The target is the sex-regulated protein janus-B of Drosophila melanogaster. Its binding site combines a short, largely hydrophobic helix with a strand arginine and loops bearing aromatic, polar and charged side chains.

Target sequence: MKMFKSLRLLPHIVSPFQKCYSTDLISLVGVPRVKITKGQNRYLLVNIHTHGFTKYGRVIVRGADVDNHLAVFDSILEELEPEGICAKILGGGRILNEAENKKIKIYGTSRTFGGADHTRTRNILQAWTTYKDFKITVKQ

Starting minibinder, 66 residues: SDAEILRTMRKLKAIIREAVRKAKANGGYELAYLNPKFLAAKDILNFLRRERGETDKFRAFMASLQ

A model of the two together, with the target as the first chain:
Amino acid sequence: MKMFKSLRLLPHIVSPFQKCYSTDLISLVGVPRVKITKGQNRYLLVNIHTHGFTKYGRVIVRGADVDNHLAVFDSILEELEPEGICAKILGGGRILNEAENKKIKIYGTSRTFGGADHTRTRNILQAWTTYKDFKITVKQ
Amino acid sequence: SDAEILRTMRKLKAIIREAVRKAKANGGYELAYLNPKFLAAKDILNFLRRERGETDKFRAFMASLQ
């Protein structure tokens, strides 16, 4: 009985954002801190938090070989929305992932979202197991 | 609510314990630090413990895993 259960009519159920005010931070555990592709990436640096609980957030890196930073943003929303996770974009840029040479270059900006703190992106990538032994450089 | 936070901490502890169990089975406690879910759960539990003034409980829990 989905729509008629009396318990679902409690005052807190009338809120359209009841699901979004969960304090269950467990959903953040399953979100990988890094997702980028081999080669050229447009990337976004993103703070994620569960809806309605902004006191704790995690910073993630998302990159893809796409035509614009809005496409990266769209894919982030597709990943996070089913999990009840909100995103705040901290800026963007580009990542050149020369995986065959174990080198990563981080540079540029996003017209749409502004420039990310590339030093922060480098630190996140350097701590990620896949890239732990890569030479990771930042260009202005 | 307090009850939701306590449930979340129980779930986080379970994730951490399972990651440590697997690490010990595969060569030692230290391998848990290569597990991204372990690291995320540890960071979140630490945050919740600090928000509640329970830092010593967090330290005791982590010590108990070794």
């Amino acid at each position: 009985m989905k729509m008629f259960k009396s318990l679902r009519l409690l005052p807190h159920i009338v809120s359209p954002f009841q699901k979004c005010y969960s304090t269950d931070l467990i959903s953040l555990v399953g979100v990988p801190r890094v997702k980028i592709t081999k080669g050229q990436n447009r990337y976004l640096l993103v703070n994620i938090h569960t809806h309605g609980f902004t006191k704790y957030g995690r910073v993630i890196v998302r990159g893809a070989d796409v035509d614009n930073h809005l496409a990266v943003f769209d894919s982030i929303l597709e990943e996070l929305e089913p999990e009840g996770i909100c995103a705040k974009i901290l800026g963007g840029g580009r990542i050149l992932n020369e995986a065959e040479n174990k080198k990563i270059k981080i540079y540029g900006t996003s017209r749409t979202f502004g420039g990310a703190d590339h030093t922060r992106t480098r630190n996140i990538l350097q701590a990620w197991t896949t890239y732990k032994d890569f030479k990771i450089t930042v260009k202005q | 609510s307090d009850a939701e936070i306590l449930r979340t901490m129980r779930k986080l502890k379970a994730i951490i314990r399972e990651a440590v169990r697997k690490a010990k089975a595969n060569g030692g406690y230290e391998l848990a630090y290569l597990n991204p879910k372990f690291l995320a759960a540890k960071d979140i539990l630490n945050f919740l413990r600090r928000e509640r003034g329970e830092t010593d409980k967090f330290r005791a829990f982590m010590a108990s895993l070794q």

All structures here are predictions, and every outcome is computed from them rather than measured.

Target residues are always identified as such; all others belong to the binder. At the start, Lys11, Leu12 and Ile15 of helix 1 gather around target Ile26. On helix 2, Ile44 and Leu48 cover target Leu25, Phe47 lies against target Phe53, Lys55 and Tyr56, and Asp43 pairs with target Arg58. Each mutant is made from, and compared with, the best design so far, called the incumbent.

## Mutant 1

Problem: What do Leu31Asn in a loop and Tyr33Leu, Pro36Ser and Lys42Val in helix 2 do?

Solution: Predicted affinity is essentially unchanged, so the starting design stays. Ser36 rests against target Trp128 as proline does, and the other mutated positions make no lasting target contact before or after.

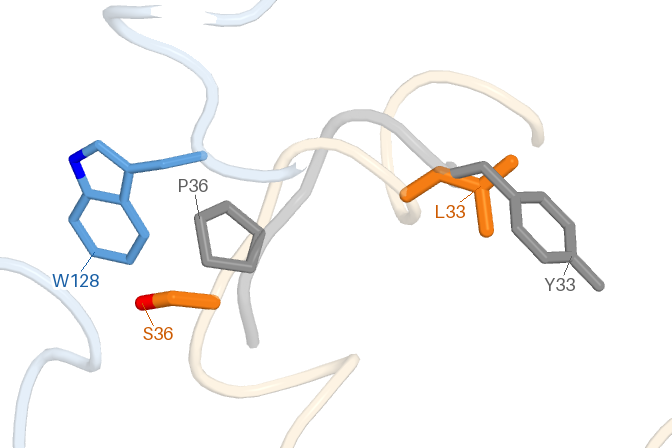
Pro36Ser and Tyr33Leu with target Trp128; old side chains are gray, new ones orange and target residues blue. Dashes in these pictures mark polar contacts in a single prediction; the description keeps to bonds found in a majority of the models.

## Mutant 2

Problem: How does Leu31Asn fare with Leu34Glu and Lys37Gln in helix 2?

Solution: Predicted affinity is higher, and this mutant becomes the incumbent. Whereas Leu34 only grazes target Thr129, Glu34 hydrogen-bonds to it and forms a salt bridge with target Lys132. Gln37 keeps lysine's contact with target Val29, and Asn31 stays off the interface. A polar side chain plausibly suits this polar edge, though Leu34Glu is not tested alone.

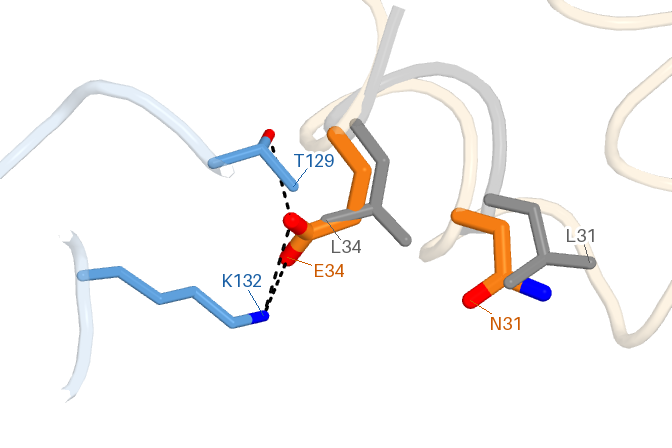
Leu34Glu and Leu31Asn with target Thr129 and Lys132.

## Mutant 3

Problem: What follows from Ile15Met in helix 1 together with Pro36Ser?

Solution: The modelled interface improves, and both mutations are carried forward. Ser36 still meets target Trp128 and adds a hydrogen bond to the backbone of target Arg33, something proline's side chain cannot offer. Met15 keeps target Val29 but leaves target Ile26. The binder shifts, bringing Ala32, Tyr33 and Ala40 against target Trp128, Pro32 and Arg58 respectively, while Glu34 loses its salt bridge. Either mutation may drive the new fit.

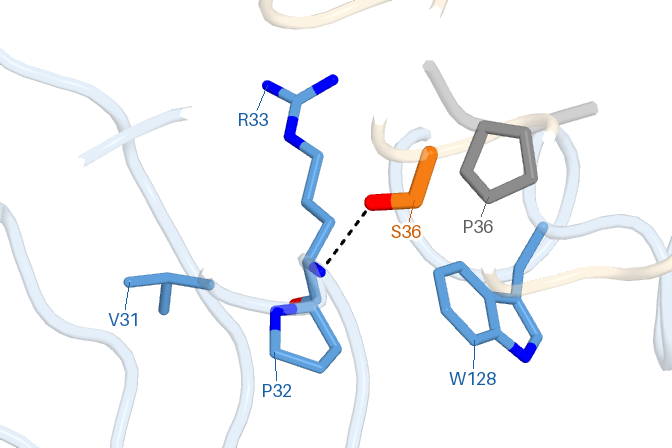
Pro36Ser with target Val31, Pro32, Arg33 and Trp128.

## Mutant 4

Problem: What happens with Ser36Asp and Phe47Tyr, both in helix 2?

Solution: Predicted affinity is probably lower, so the incumbent stands. Asp36 preserves serine's contacts, but the binder moves and Ala40 leaves target Arg58. Tyr47 holds target Phe53 and Tyr56 while losing target Leu25 and Lys55. This lost packing may outweigh new polar bonds to target Asp24.

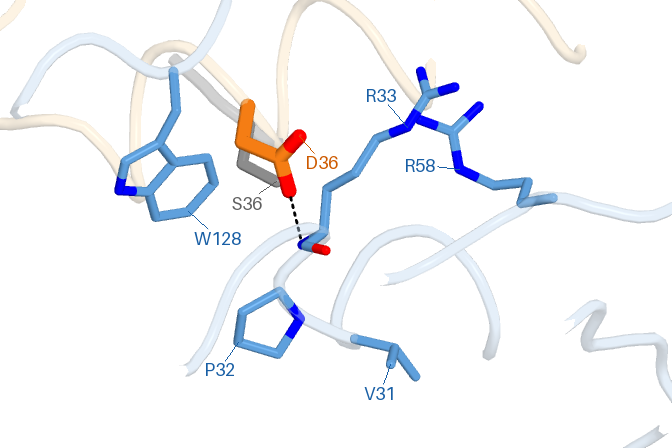
Ser36Asp with target Pro32, Arg33, Arg58 and Trp128.

## Mutant 5

Problem: What is the effect of Thr8Ile in helix 1, Glu30Met in the loop and Tyr33Leu?

Solution: The modelled interface holds level, and nothing is kept. Ile8 extends threonine's contact with target Ile26 to target Ser22 and Leu25, without evident reward. Met30, like glutamate, only brushes target Thr129, and Leu33 takes tyrosine's place against target Pro32.

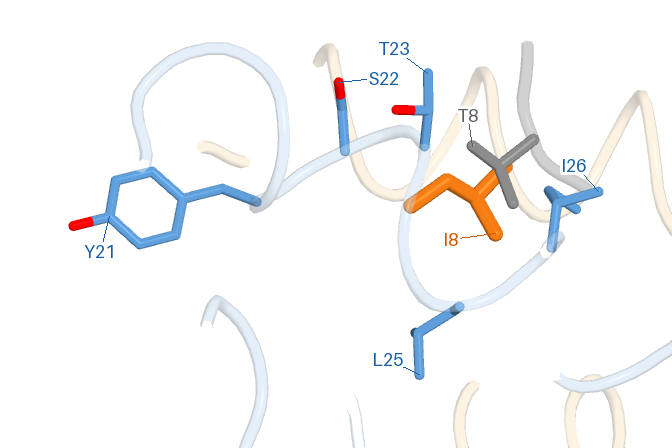
Thr8Ile with target Ser22, Leu25 and Ile26.

## Mutant 6

Problem: How does Ser36Asp do when paired with Ala40Val, a helical turn away?

Solution: Predicted affinity decreases, and the pair is dropped. Asp36 gains salt bridges to target Arg33 and Arg58, and Val40 adds contact with target Val29. However, Asp43 loses its bridge to target Arg58. The new acid may compete for that arginine, or the branched valine may crowd it.

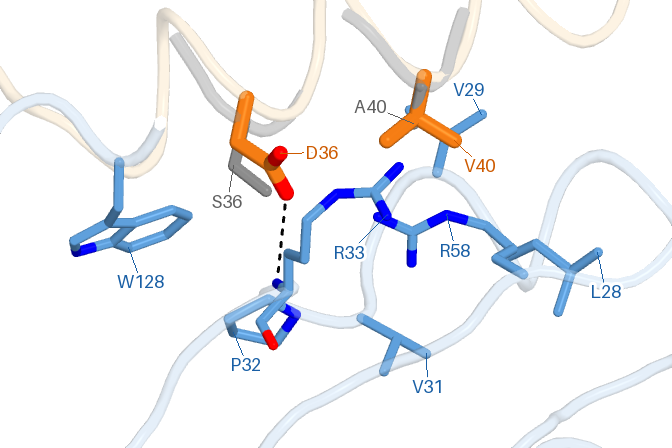
Ser36Asp and Ala40Val with target Val29, Arg33, Arg58 and Trp128.

## Mutant 7

Problem: What do Asn35His and Ala40Glu in helix 2 bring?

Solution: The pair is computed to be unfavorable and is discarded. His35 retains the hydrogen bond to target Thr129, and Glu40 forms salt bridges with target Arg33 and Arg58. Yet Tyr33 leaves target Pro32, and the hydrogen bonds from Ser36 to target Arg33 and from Asp43 to target Tyr56 disappear. A larger residue at position 40 seems to disturb its neighbors, even when its charge is complementary.

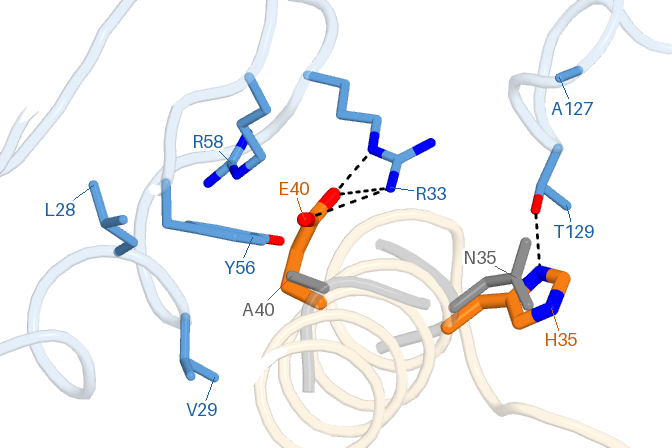
Ala40Glu and Asn35His with target Arg33, Tyr56, Arg58 and Thr129.

## Mutant 8

Problem: What results from Ser1Asp at the N-terminus, Tyr33Glu, Phe47Tyr and, in helix 3, Ala60Glu?

Solution: Predicted affinity hardly moves, leaving the incumbent in place. Asp1 and Glu60 have no stable target partner. Glu33 gives up target Pro32, and Tyr47 again loses target Leu25 and Lys55. New hydrogen bonds elsewhere, to target Ser22 and Lys132, may compensate.

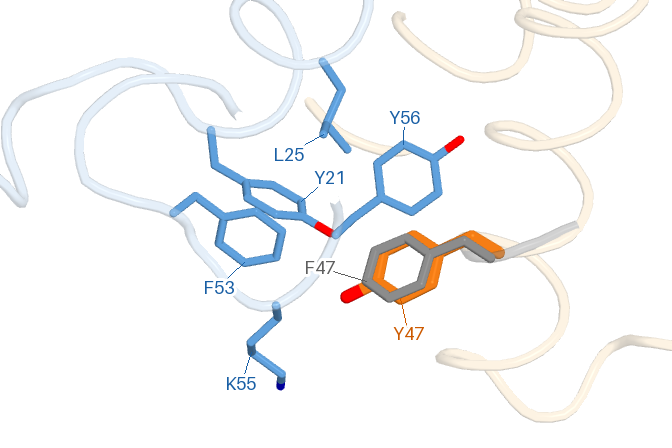
Phe47Tyr with target Leu25, Phe53, Lys55 and Tyr56.

## Mutant 9

Problem: How does helix 2 respond to Tyr33Thr, Gln37Val, Phe47Trp and Leu48Tyr?

Solution: The modelled interface deteriorates sharply, and the mutant is rejected. The binder cannot be placed reliably, so its new contacts are unknown. In the incumbent, Phe47 and Leu48 both fit against target Leu25. Larger rings may overfill that patch, though the other mutations could contribute.

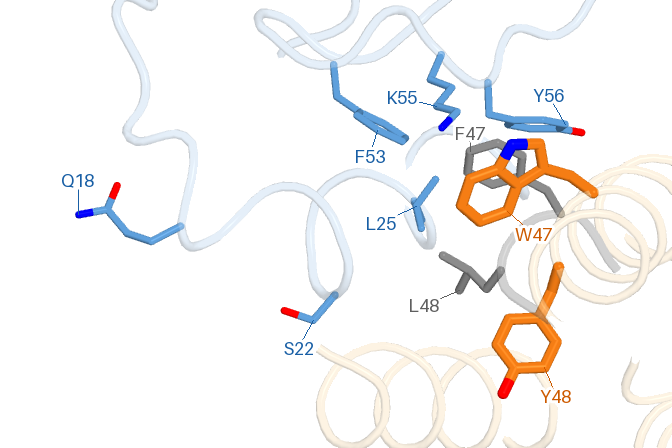
Phe47Trp and Leu48Tyr with target Leu25, Phe53, Lys55 and Tyr56.

## Mutant 10

Problem: What about Ser1Glu, Ile5His in helix 1, and Ser36Gln and Leu39Thr in helix 2?

Solution: Predicted affinity is lower, so none is kept. The binder repositions, and His5 reaches target Phe53. Gln36 touches target Arg33 but lacks serine's bond to its backbone, perhaps because glutamine is too long. Thr39 loses leucine's faint contact with target Arg58, Asp43 leaves target Tyr56, and Glu4 approaches the like charge of target Asp24.

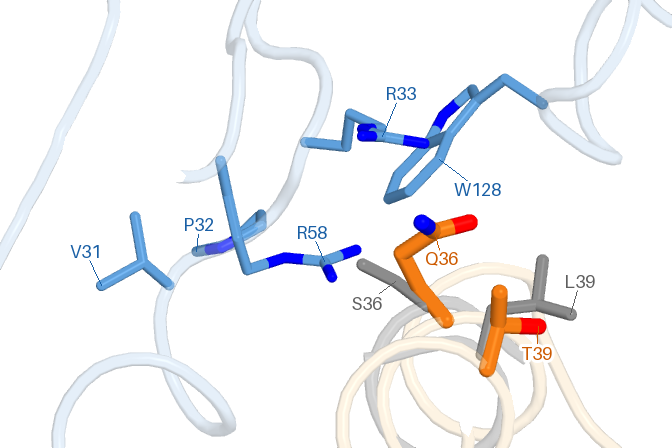
Ser36Gln and Leu39Thr with target Arg33, Arg58 and Trp128.

## Mutant 11

Problem: What does Tyr33Leu do alongside Asn35Asp?

Solution: Predicted affinity decreases, and the incumbent remains. In a shifted arrangement, position 33 loses target Pro32 and position 35 its hydrogen bond to target Thr129. Ala32 also leaves target Trp128, and Ser36 loses its bond to target Arg33. The start of helix 2 appears to loosen, although Glu34 regains target Lys132.

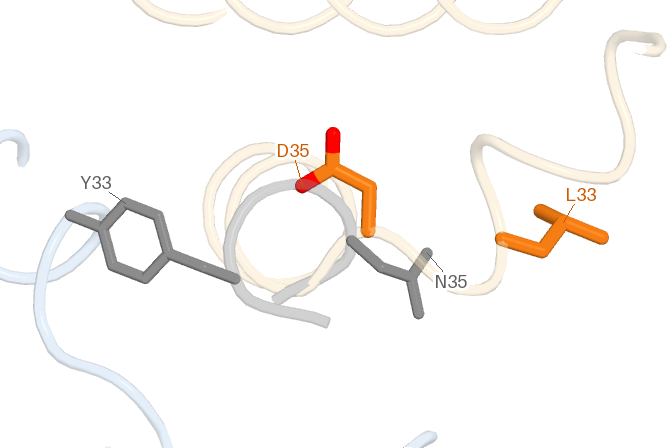
Tyr33Leu and Asn35Asp, with the old binder overlaid on the new pose and no target residue near enough to draw.

## Mutant 12

Problem: How do Glu4Leu in helix 1 and Ala32Gln and Gln37Tyr in helix 2 fare?

Solution: They are computed to be strongly unfavorable and are dropped. No dependable binding geometry emerges. In the incumbent, Glu4 hydrogen-bonds to the backbone of target Cys20, Ala32 sits against target Trp128, and Gln37 meets target Val29. Leucine's side chain cannot hydrogen-bond, and the bulkier residues at 32 and 37 may not fit.

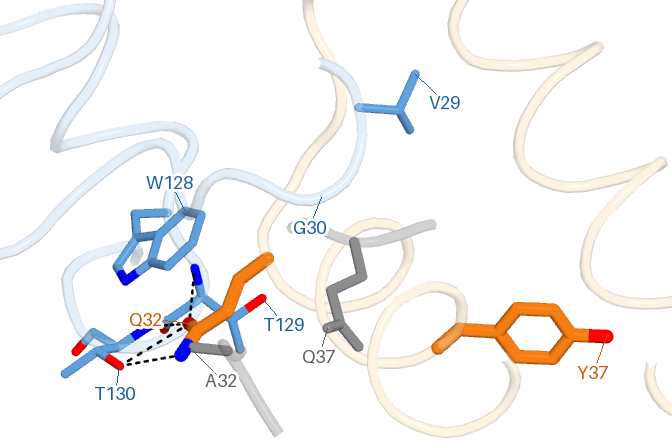
Ala32Gln and Gln37Tyr with target Val29, Gly30, Trp128 and Thr129.

## Mutant 13

Problem: What happens when Ile5Thr and Tyr33Phe accompany Ser36Asp?

Solution: Predicted affinity stays about the same, and the incumbent is retained. Phe33 spreads across target Gly30, Pro32 and Trp128, while Thr5 loses a marginal contact with target Ser22. Asp36 trades the bond to the backbone of target Arg33 for a salt bridge with target Arg58. These gains and losses may cancel.

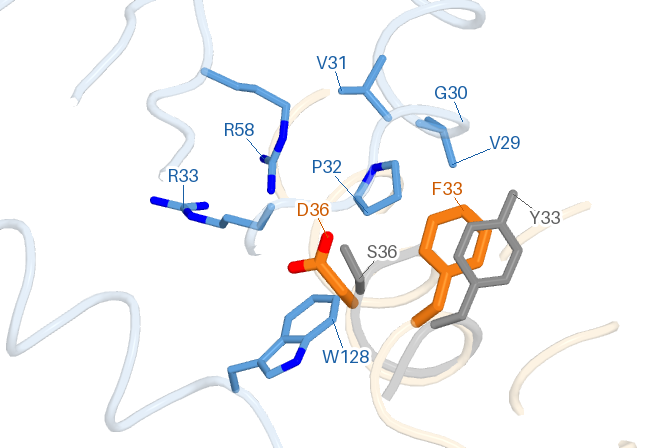
Ser36Asp and Tyr33Phe with target Gly30, Pro32, Arg33, Arg58 and Trp128.

## Mutant 14

Problem: What comes of Glu4Ser with Tyr33Thr?

Solution: The pair is computed to be roughly neutral and is not adopted. Position 4 moves its hydrogen bond from target Cys20 to target Ser22. Thr33 loses target Pro32 and only skims target Trp128, so a ring at 33 appears dispensable here.

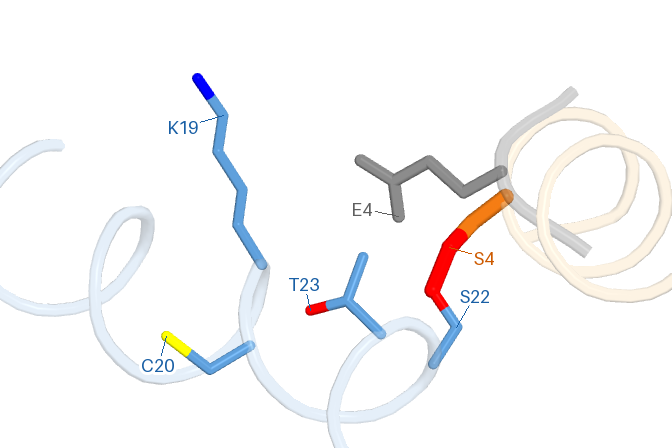
Glu4Ser with target Lys19, Cys20, Ser22 and Thr23.

## Mutant 15

Problem: How does Ala3Glu in helix 1 combine with Tyr33Leu and Asn35Asp?

Solution: The modelled interface deteriorates, and the mutant is set aside. Position 3 remains off the interface. As in mutant 11, the binder shifts, positions 33 and 35 release target Pro32 and Thr129, and Ala32 and Ser36 lose contacts too. The repetition points to the shared pair of mutations.

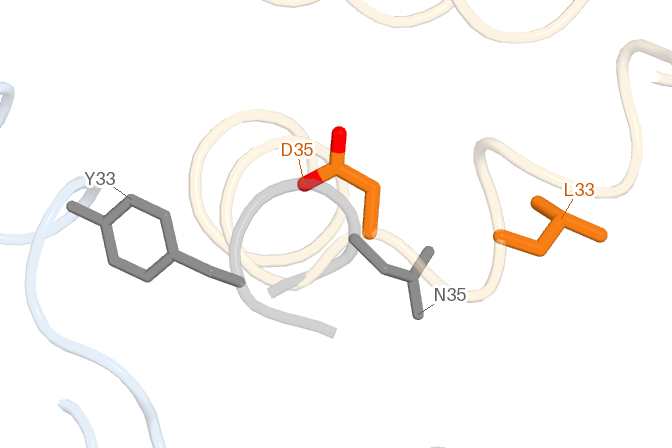
Tyr33Leu and Asn35Asp, with the old binder superimposed on the new pose and no target residue within drawing range.

## Mutant 16

Problem: What do Thr8Ser, Asn35Ala, Ser36Trp and Gln37Leu do together?

Solution: Predicted affinity is far lower, and all are discarded. With no trustworthy placement, only the old contacts offer clues. Ala35 and Trp36 remove the small polar residues that bond to target Thr129 and Arg33, and tryptophan may be too bulky beside target Trp128. Packing of positions 8 and 37 against target Ile26 and Val29 could also suffer.

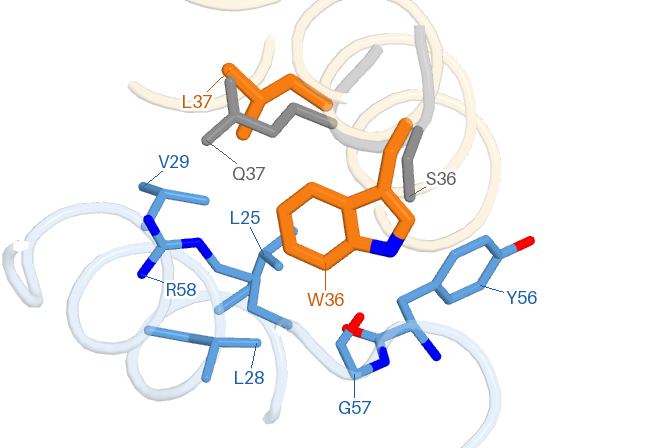
Ser36Trp and Gln37Leu, with the old binder overlaid on the new pose, near target Leu25, Val29, Tyr56 and Arg58.

## Mutant 17

Problem: What is the effect of Ile5Met with Asp43Trp in helix 2?

Solution: Predicted affinity decreases steeply, so the incumbent stays. The mutant's position on the target is uncertain. Ile5 scarcely reaches target Ser22, whereas Asp43 hydrogen-bonds to target Tyr56 and pairs with target Arg58. Replacing that compact acid with a large neutral ring is the likelier cause.

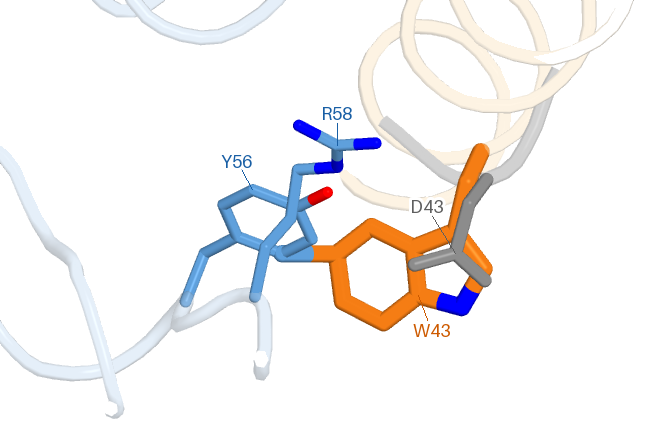
Asp43Trp with target Tyr56 and Arg58.

## Mutant 18

Problem: What follows from Asp43Leu and Phe47Asp?

Solution: The modelled interface deteriorates severely, and neither mutation is kept. No reliable complex is predicted. Leucine cannot reproduce the salt bridge to target Arg58, and aspartate offers a charge where phenylalanine supplies a nonpolar face to target Leu25, Phe53 and Tyr56. Either mismatch could be responsible.

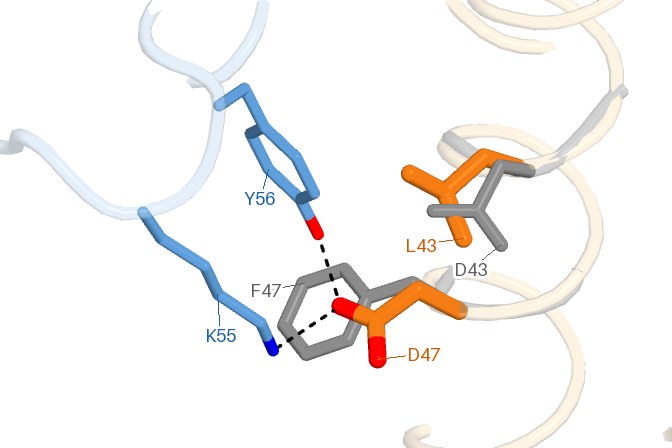
Phe47Asp and Asp43Leu, with the old binder overlaid on the new pose, near target Lys55 and Tyr56.

## Mutant 19

Problem: How do Ala3Glu, Thr8Ile, Glu30Met and Asn35Asp fare together?

Solution: Predicted affinity increases slightly, making this mutant the incumbent. Like the residues they replace, Ile8 touches target Ile26, Met30 grazes target Thr129, Asp35 hydrogen-bonds to that threonine, and Glu3 has no lasting partner. The contacts therefore do not explain the gain. With Tyr33 present, Asp35 is tolerated, suggesting that the losses in mutants 11 and 15 depend on its pairing with Leu33.

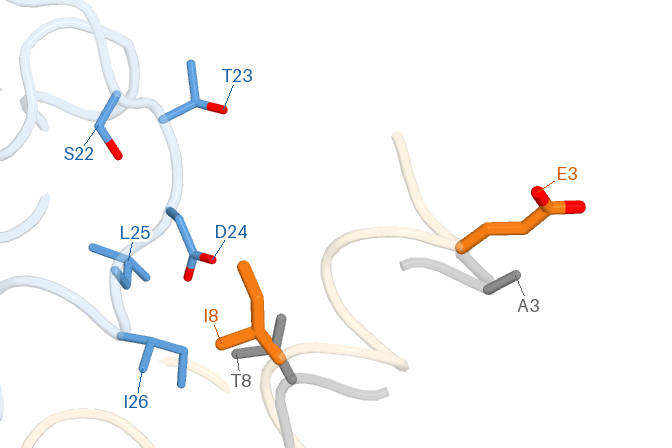
Thr8Ile and Ala3Glu with target Ser22, Asp24, Leu25 and Ile26.

## The resulting design

Mutant 19 is the best design overall, with a confidently modelled interface and far higher predicted affinity than the start. It carries Ala3Glu, Thr8Ile, Ile15Met, Glu30Met, Leu31Asn, Leu34Glu, Asn35Asp, Pro36Ser and Lys37Gln.

Final sequence: SDEEILRIMRKLKAMIREAVRKAKANGGYMNAYEDSQFLAAKDILNFLRRERGETDKFRAFMASLQ

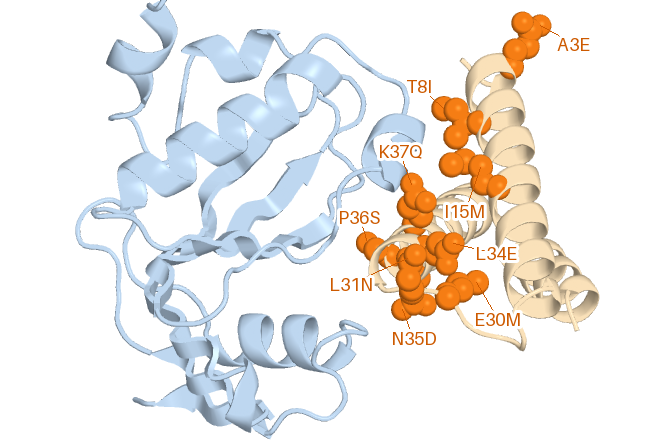
The final complex, with the target pale blue, the binder pale orange and side chains that differ from the start as orange spheres.

## What the target wants

The predictions favor a largely nonpolar cover for the target's short helix. Ile8, Lys11, Leu12 and Met15 surround target Ile26; Met15, Gln37 and Ala41 meet target Val29; and Ile44 and Leu48 cover target Leu25. Beside them, position 47 suits a phenylalanine against target Phe53 and Tyr56, with tyrosine showing no advantage.

They also favor compact polar side chains along helix 2: Asp43 for target Arg58, Ser36 for the backbone of target Arg33, and asparagine or aspartate at 35 for target Thr129. Alanines at 32 and 40 appear to allow close approach to target Trp128 and Arg58.

The predictions discourage added bulk at 32, 36 and 40, large rings at 37 and 48, tryptophan or aspartate at 47, hydrophobic replacements for Asp43, and Leu33 together with Asp35, although all these warnings come from combined mutations. Extra salt bridges to the target's arginines bring no predicted benefit in these mutants, where they come at the expense of existing contacts.